The surface covered by the binder combines a loop and a short stretch of strand with the neighbouring helices, offering both backbone groups and nonpolar side chains. It belongs to a MerR family transcriptional regulator from Actinomycetota, possibly represented here by a single domain, and the binder is a nanobody (VHH). Nothing has been tested at the bench: all structures and effects on binding are computed.

Target sequence: MGRAADLLGVQPAFLRSLDAAGLLTPDRSAGGQRRYSRAELTLAIRVRELLDQNMPLIAAIRIVSLEHQLAVAHQRITHLEHNTDSPHNTPTNPDTATH

Starting nanobody: EVQLVESGGGLVQAGESLRLSCAASGSTSDITGMGWYRQPPGKQREGVAAISIFGLTRYAESVKGRFAISKANAKNTVYLQMNSLRPEDTAVYYCKVTLLYSSYWGQGTQVTVSS

Here is the predicted structure of the unmutated complex.
């Protein structure tokens, strides 16, 4: 069975349980099959890793949620730091500013 | 147990905007996702938008580009910004929250879009 879950080493039933819990938002293929994005599969793999360390599911979900929020916050900080490091001698092309 | 309070519905003209709010209270620490469904007159309830605890969003094709879902984690509140409203968006809009083993629905708020 060639499913995206098999390619990344996670069980399809596990992905469906995360979807049923509202943690993932898969699209549907033309045949009605769930399609998970690379980002969703990465999050699911991370949850699986924590469960394999005997962490309770709700704690694993909370940790992965906080890790994701931290990554987003770091990306925003990096974006702001690039804008701070851009000297004023680039105002002739405002589309090159990074946000 | 989780209680949901929806607000922001009403009567508007086509092309106008509305913002729906859904505040969750009670045992909210285990909420894993929040979303909006709607039931048009004489039709089955259909999904509109959802947002997961990871911030992943999904939209029905009929609303992509016009509606935006967001959440305020500190308030356990989900929002639906509805722009460029059309008469076919007329429906009762329901908030839904999901937990690992259960889900809860709001009572619904009426949205009516006149031409």
């Amino acid at each position: 069975m060639g499913r995206a879950a098999d390619l990344l080493g996670v069980q399809p039933a596990f992905l469906r349980s995360l979807d049923a819990a509202g943690l993932l938002t898969p699209d549907r293929s033309a045949g009605g099959q769930r399609r998970y994005s690379r980002a969703e599969l990465t999050l699911a793999i991370r949850v699986r890793e924590l469960l394999d360390q005997n962490m309770p599911l709700i704690a694993a979900i909370r940790i992965v949620s906080l890790e994701h929020q931290l990554a987003v916050a770091h990306q925003r900080i990096t974006h702001l730091e690039h804008n701070t490091d851009s000297p004023h001698n680039t105002p002739t092309n405002p589309d090159t500013a990074t946000h | 147990e989780v209680q949901l309070v929806e607000s922001g519905g009403g009567l508007v003209q086509a092309g106008e905007s509305l913002r729906l709010s859904c505040a969750a209270s009670g045992s909210t620490s285990d909420i894993t996702g929040m979303g909006w469904y709607r039931q048009p007159p004489g039709k089955q309830r259909e999904g509109v938008a959802a947002i997961s605890i990871f911030g992943l969003t999904r939209y029905a094709e009929s609303v992509k580009g016009r509606f935006a879902i967001s959440k305020a984690n500190a308030k356990n509140t989900v929002y639906l910004q509805m722009n460029s409203l059309r008469p076919e968006d007329t429906a009762v809009y329901y908030c839904k929250v999901t937990l690992l083993y259960s889900s809860y629905w709001g009572q619904g708020t009426q949205v009516t879009v006149s031409s």

Numbering is sequential along each chain and follows no antibody scheme. Each round makes substitutions in the parent, the best nanobody so far, and is judged against it.

Round 1 substitutes L to G at position 99, in CDR3, and predicted binding is essentially unchanged. Neither nanobody can be placed reliably on the target, so there are no contacts to compare. The starting design remains the parent.

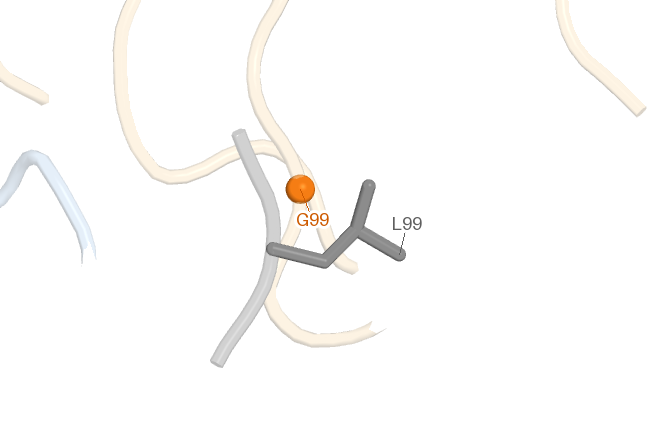
L to G at position 99, with the old side chain gray and the new one orange; target residues, blue in close-ups, are too distant to appear. Only one of the repeated predictions is pictured each time, with dashes for its possible hydrogen bonds; some don't hold up in repeat predictions, and the text doesn't count them.

Round 2 tries S to Y at position 52, in CDR2, which is expected to reduce affinity. A small hydroxyl side chain gives way to a bulky aromatic one, but with the binding mode still uncertain, no contact explains the loss. S52 stays.

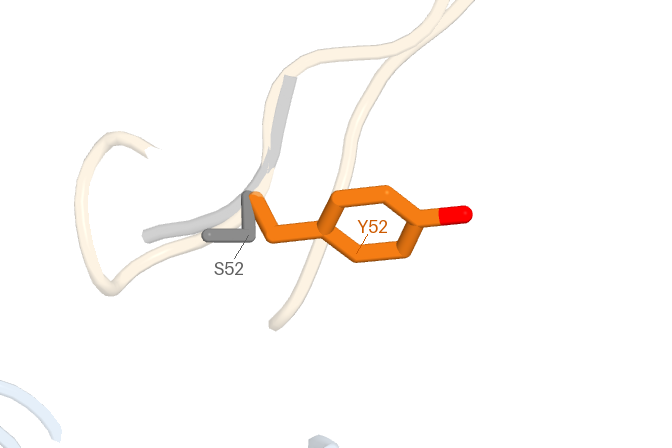
S to Y at position 52, with no target residue near enough to draw.

Round 3 combines S to L at position 52, I to V at position 53 and L to V at position 56. Predicted binding is weaker. The variant again lacks a dependable placement, and the effects of these CDR2 substitutions cannot be separated. None is kept.

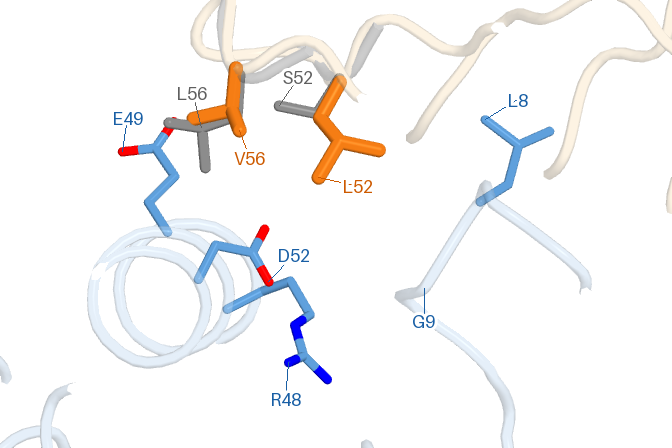
L to V at position 56 and S to L at position 52, with target L8, G9, R48, E49 and D52.

Round 4 makes D to T at position 30 and G to Q at position 33, both in CDR1, along with S to T at position 52. The set is predicted to boost binding greatly, and a well-defined pose emerges. Binder Q33 lies against target G22 and hydrogen bonds to its backbone, while binder T52 rests on target L23, L24 and T25. Binder T30 only grazes target I58. An amide and a compact branched side chain plausibly suit the target loop, though this round cannot apportion the credit. The variant becomes the parent.

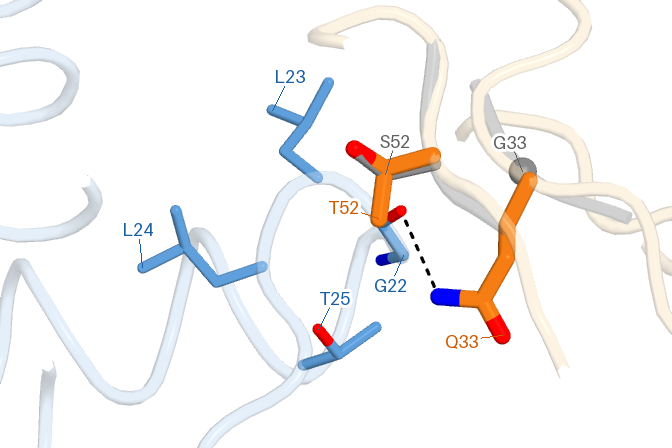
S to T at position 52 and G to Q at position 33, with target G22, L23, L24 and T25.

Round 5 changes R to N at position 58, in CDR2, and predicted binding is much weaker. Binder R58 lies along target T25 and D27, hydrogen bonds to the backbone of target P26 and forms a salt bridge with target D27. With asparagine, no reliable pose remains. The shorter, neutral side chain probably lacks both the reach and the charge this site needs, and R58 is retained.

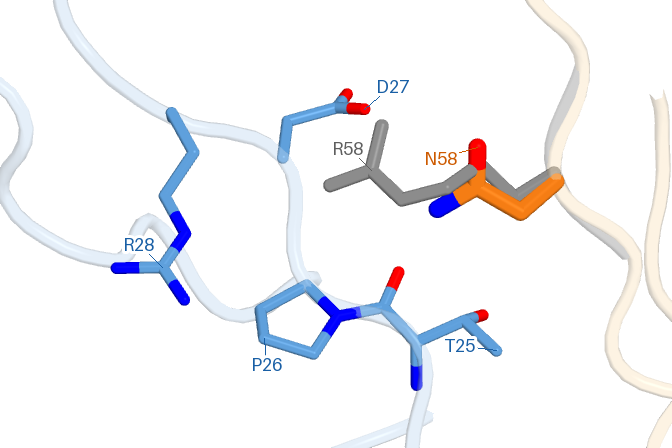
R to N at position 58, with target T25, P26, D27 and R28.

Round 6, T to S at position 52, is expected to reduce affinity sharply. Serine still touches target L23 and hydrogen bonds to its backbone, but loses the packing against target L24 and T25. Elsewhere, binder T32 stops packing against target G22 and binder R58 loses its packing and salt bridge with target D27, although binder T30 gains contact with target I58. Threonine's extra methyl group appears to help seat the nanobody on the loop. This reversal isolates T52 as important to the parent, which keeps it.

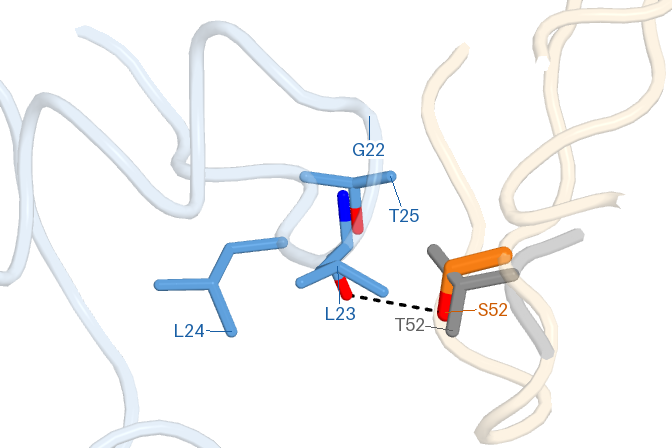
T to S at position 52, with target G22, L23, L24 and T25.

Round 7 substitutes T to L at position 32, in CDR1, and is predicted to diminish binding. Binder T32 hydrogen bonds to the backbone of target A21 and sits against target G22 and L23. Leucine instead meets target S17 and A21 in a different pose. Its greater bulk and missing hydroxyl may both disfavor the original fit, and it is discarded.

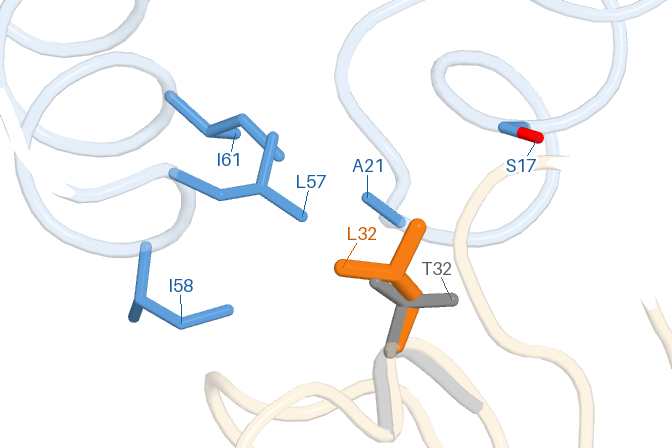
T to L at position 32, with target S17, A21, L57, I58 and I61.

Round 8 introduces T to I at position 57, in CDR2, and predicted binding is stronger. Both residues merely brush target T25, so the contacts do not explain the gain. Isoleucine keeps the branched shape while adding nonpolar bulk, and might act through the conformation of CDR2. I57 is carried forward.

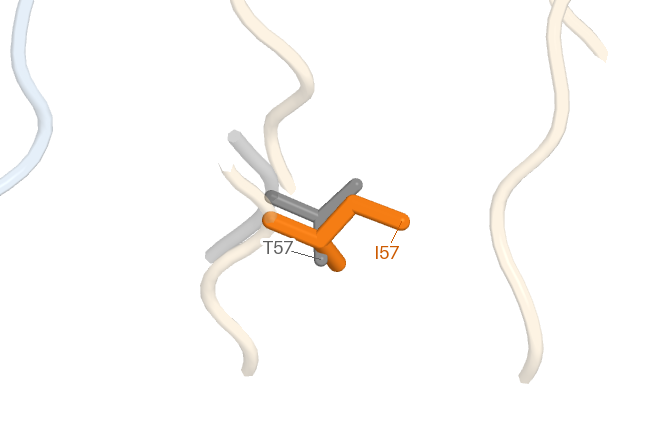
T to I at position 57, with no target residue near enough to draw.

Round 9 changes L to Y at position 99, which is expected to enhance affinity. Like leucine, the aromatic tyrosine makes only marginal contact with target A21, leaving the cause unclear. Y99 joins the parent.

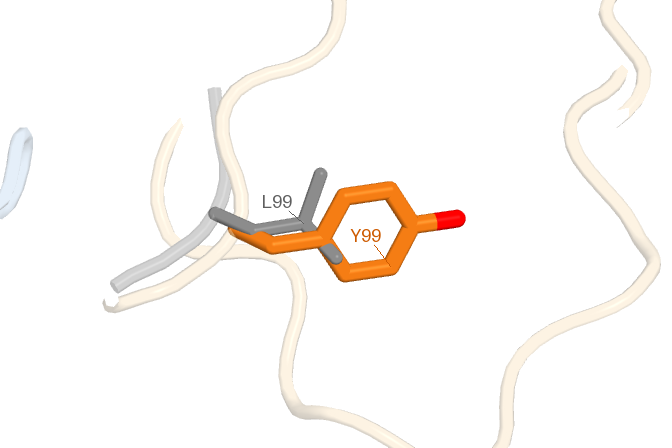
L to Y at position 99, with no target residue in range.

Round 10 tries I to S at position 53, and predicted binding is weaker. Binder I53 packs against target I61 and S65 on a helix. Serine preserves the hydrogen bond from the binder backbone to target S65 but loses the packing, suggesting that nonpolar bulk matters here. Binder T52 gains a hydrogen bond to the backbone of target L23, while binder Q33 and R58 lose theirs to target L24 and P26, respectively. I53 stays.

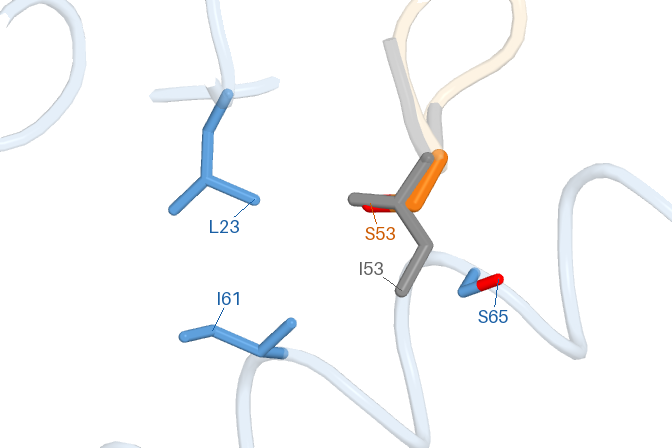
I to S at position 53, with target L23, I61 and S65.

Round 11, Y to V at position 99, leaves expected affinity about level. Valine has no persistent target contact, but binder Y101 now packs against target A20 and A21, which may compensate for the change. The parent keeps Y99.

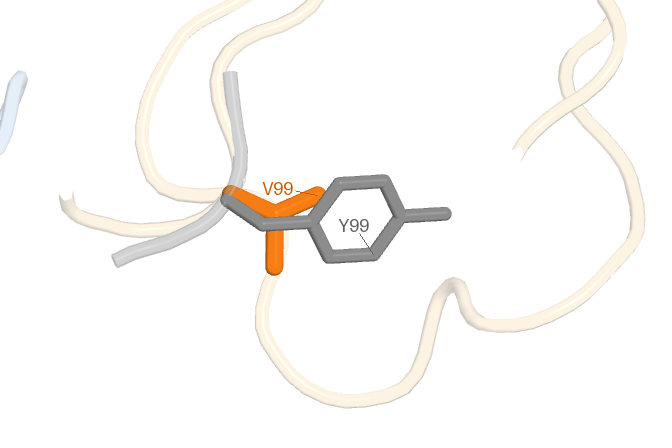
Y to V at position 99, with no target residue close enough to show.

Round 12 substitutes T to S at position 32, with no appreciable change in predicted binding. Serine preserves the hydrogen bond to the backbone of target A21 and the packing against target G22 and L23. Target L23 also gains a backbone hydrogen bond from binder T52 and contact with binder L100. A small hydroxyl side chain seems sufficient at position 32, and the parent stands.

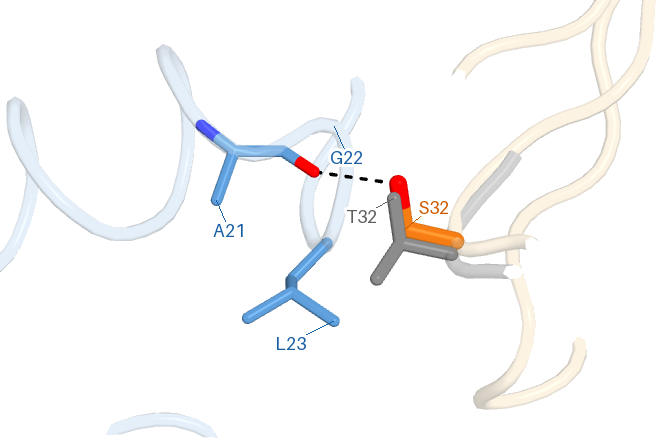
T to S at position 32, with target A21, G22 and L23.

Round 13 combines Q to A at position 33, Y to G at position 99 and S to D at position 102. Together they are predicted to diminish binding greatly. Alanine cannot reproduce glutamine's hydrogen bonds to the backbone of target G22 and L24, while the two CDR3 positions have little or no target contact before or after. Packing also lapses between binder T52 and target T25, and between binder R58 and target P26. The missing amide is a plausible cause, but it is not isolated, and the whole set is dropped.

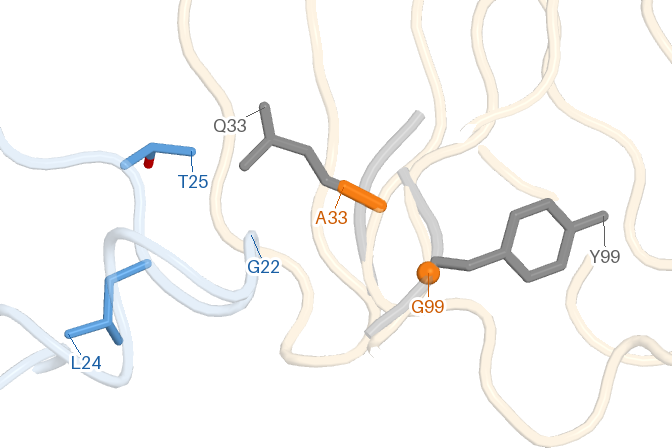
Q to A at position 33 and Y to G at position 99, with target G22, L24 and T25.

Round 14 makes T to I at position 32, Q to T at position 33 and I to T at position 53. Predicted binding is far weaker, and the variant cannot be placed with confidence. It removes the hydroxyl and amide that bond to the target loop and puts a smaller, more polar residue where isoleucine meets target I61 and S65. Any of these could contribute, and none is adopted.

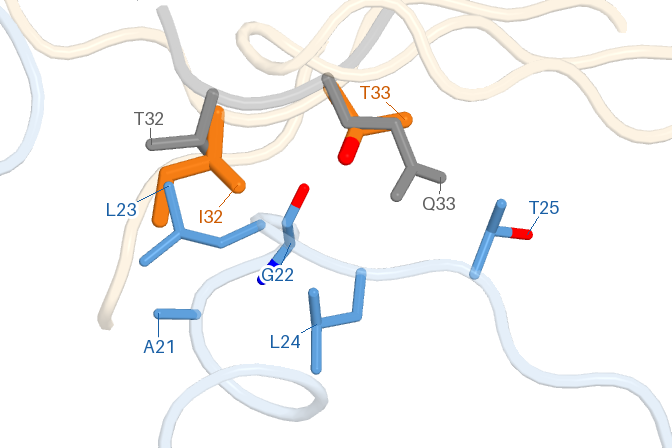
Q to T at position 33 and T to I at position 32, with target A21, G22, L23, L24 and T25.

Round 15 applies T to S at position 52 to the parent now carrying I57 and Y99, and is expected to reduce affinity steeply. As in round 6, serine bonds to the backbone of target L23 but gives up packing against target L24 and T25. Binder Q33 also loses its hydrogen bond to target L24, and binder R58 its packing against target P26. The new hydrogen bond apparently cannot replace threonine's fit, so T52 remains.

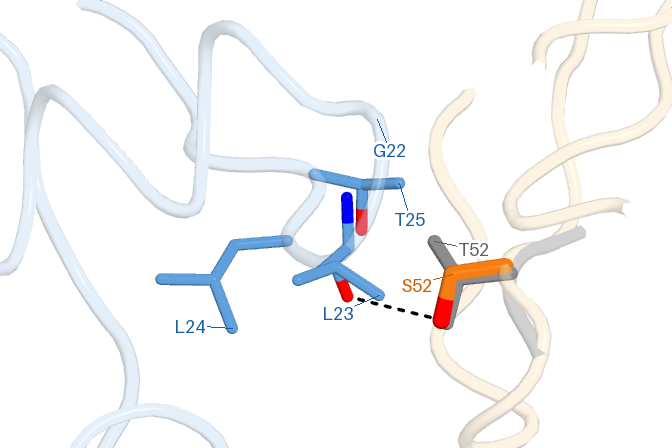
T to S at position 52, beside target G22, L23, L24 and T25.

Round 16 changes T to H at position 32, and predicted binding is weaker. Histidine keeps the hydrogen bond to target A21 and the packing against target G22 and L23, and even reaches target I61. The contacts alone do not explain the loss, although the leucine and serine results are consistent with a preference for small side chains. T32 is retained.

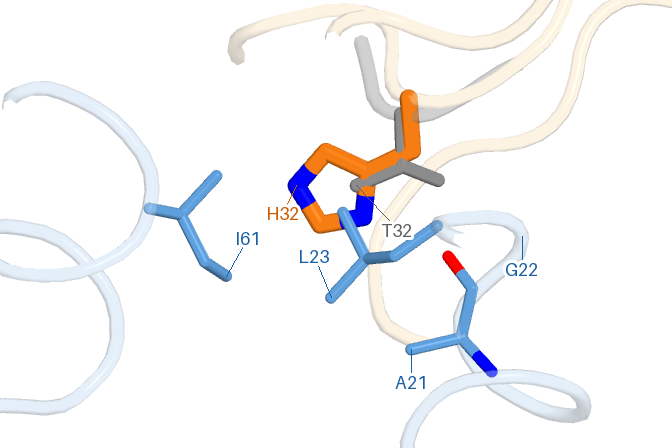
T to H at position 32, with target A21, G22, L23 and I61.

The best design is the parent established in round 9, which differs from the start by T30, Q33, T52, I57 and Y99. Its predicted binding is far stronger than that of the starting nanobody, and its interface is modelled with confidence.

Final nanobody: EVQLVESGGGLVQAGESLRLSCAASGSTSTITQMGWYRQPPGKQREGVAAITIFGLIRYAESVKGRFAISKANAKNTVYLQMNSLRPEDTAVYYCKVTYLYSSYWGQGTQVTVSS

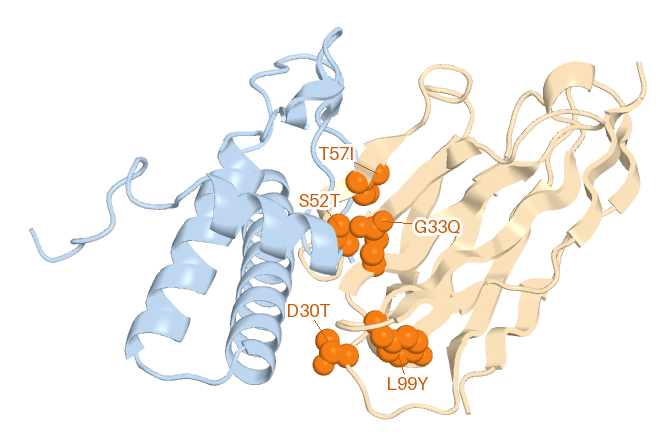
The whole final complex, with the target pale blue, the binder pale orange and the side chains that differ from the start as orange spheres.

The predictions favor a binder that grips the target from A21 to D27 with closely fitted polar side chains: a small hydroxyl residue, T or S, at position 32, threonine at 52 and a long, positively charged arginine at 58 facing target D27. Glutamine at 33 adds bonds to the target backbone, though it is never varied alone.

Against the target's nonpolar patch, the modelled interface favors hydrophobic bulk. Binder I53 meets target I61 and S65; binder F54 covers target L23, L43, V47, I61, V64 and S65; binder L56 meets target L24, E40 and L43; and binder L100 meets target L57, I58 and I61. Of these, only position 53 is tested singly. Isoleucine at 57 and tyrosine or valine at 99 are also favored, despite little direct contact. The predictions argue against bulky residues at 32, serine at 52 or 53, and a short, neutral replacement such as asparagine at 58.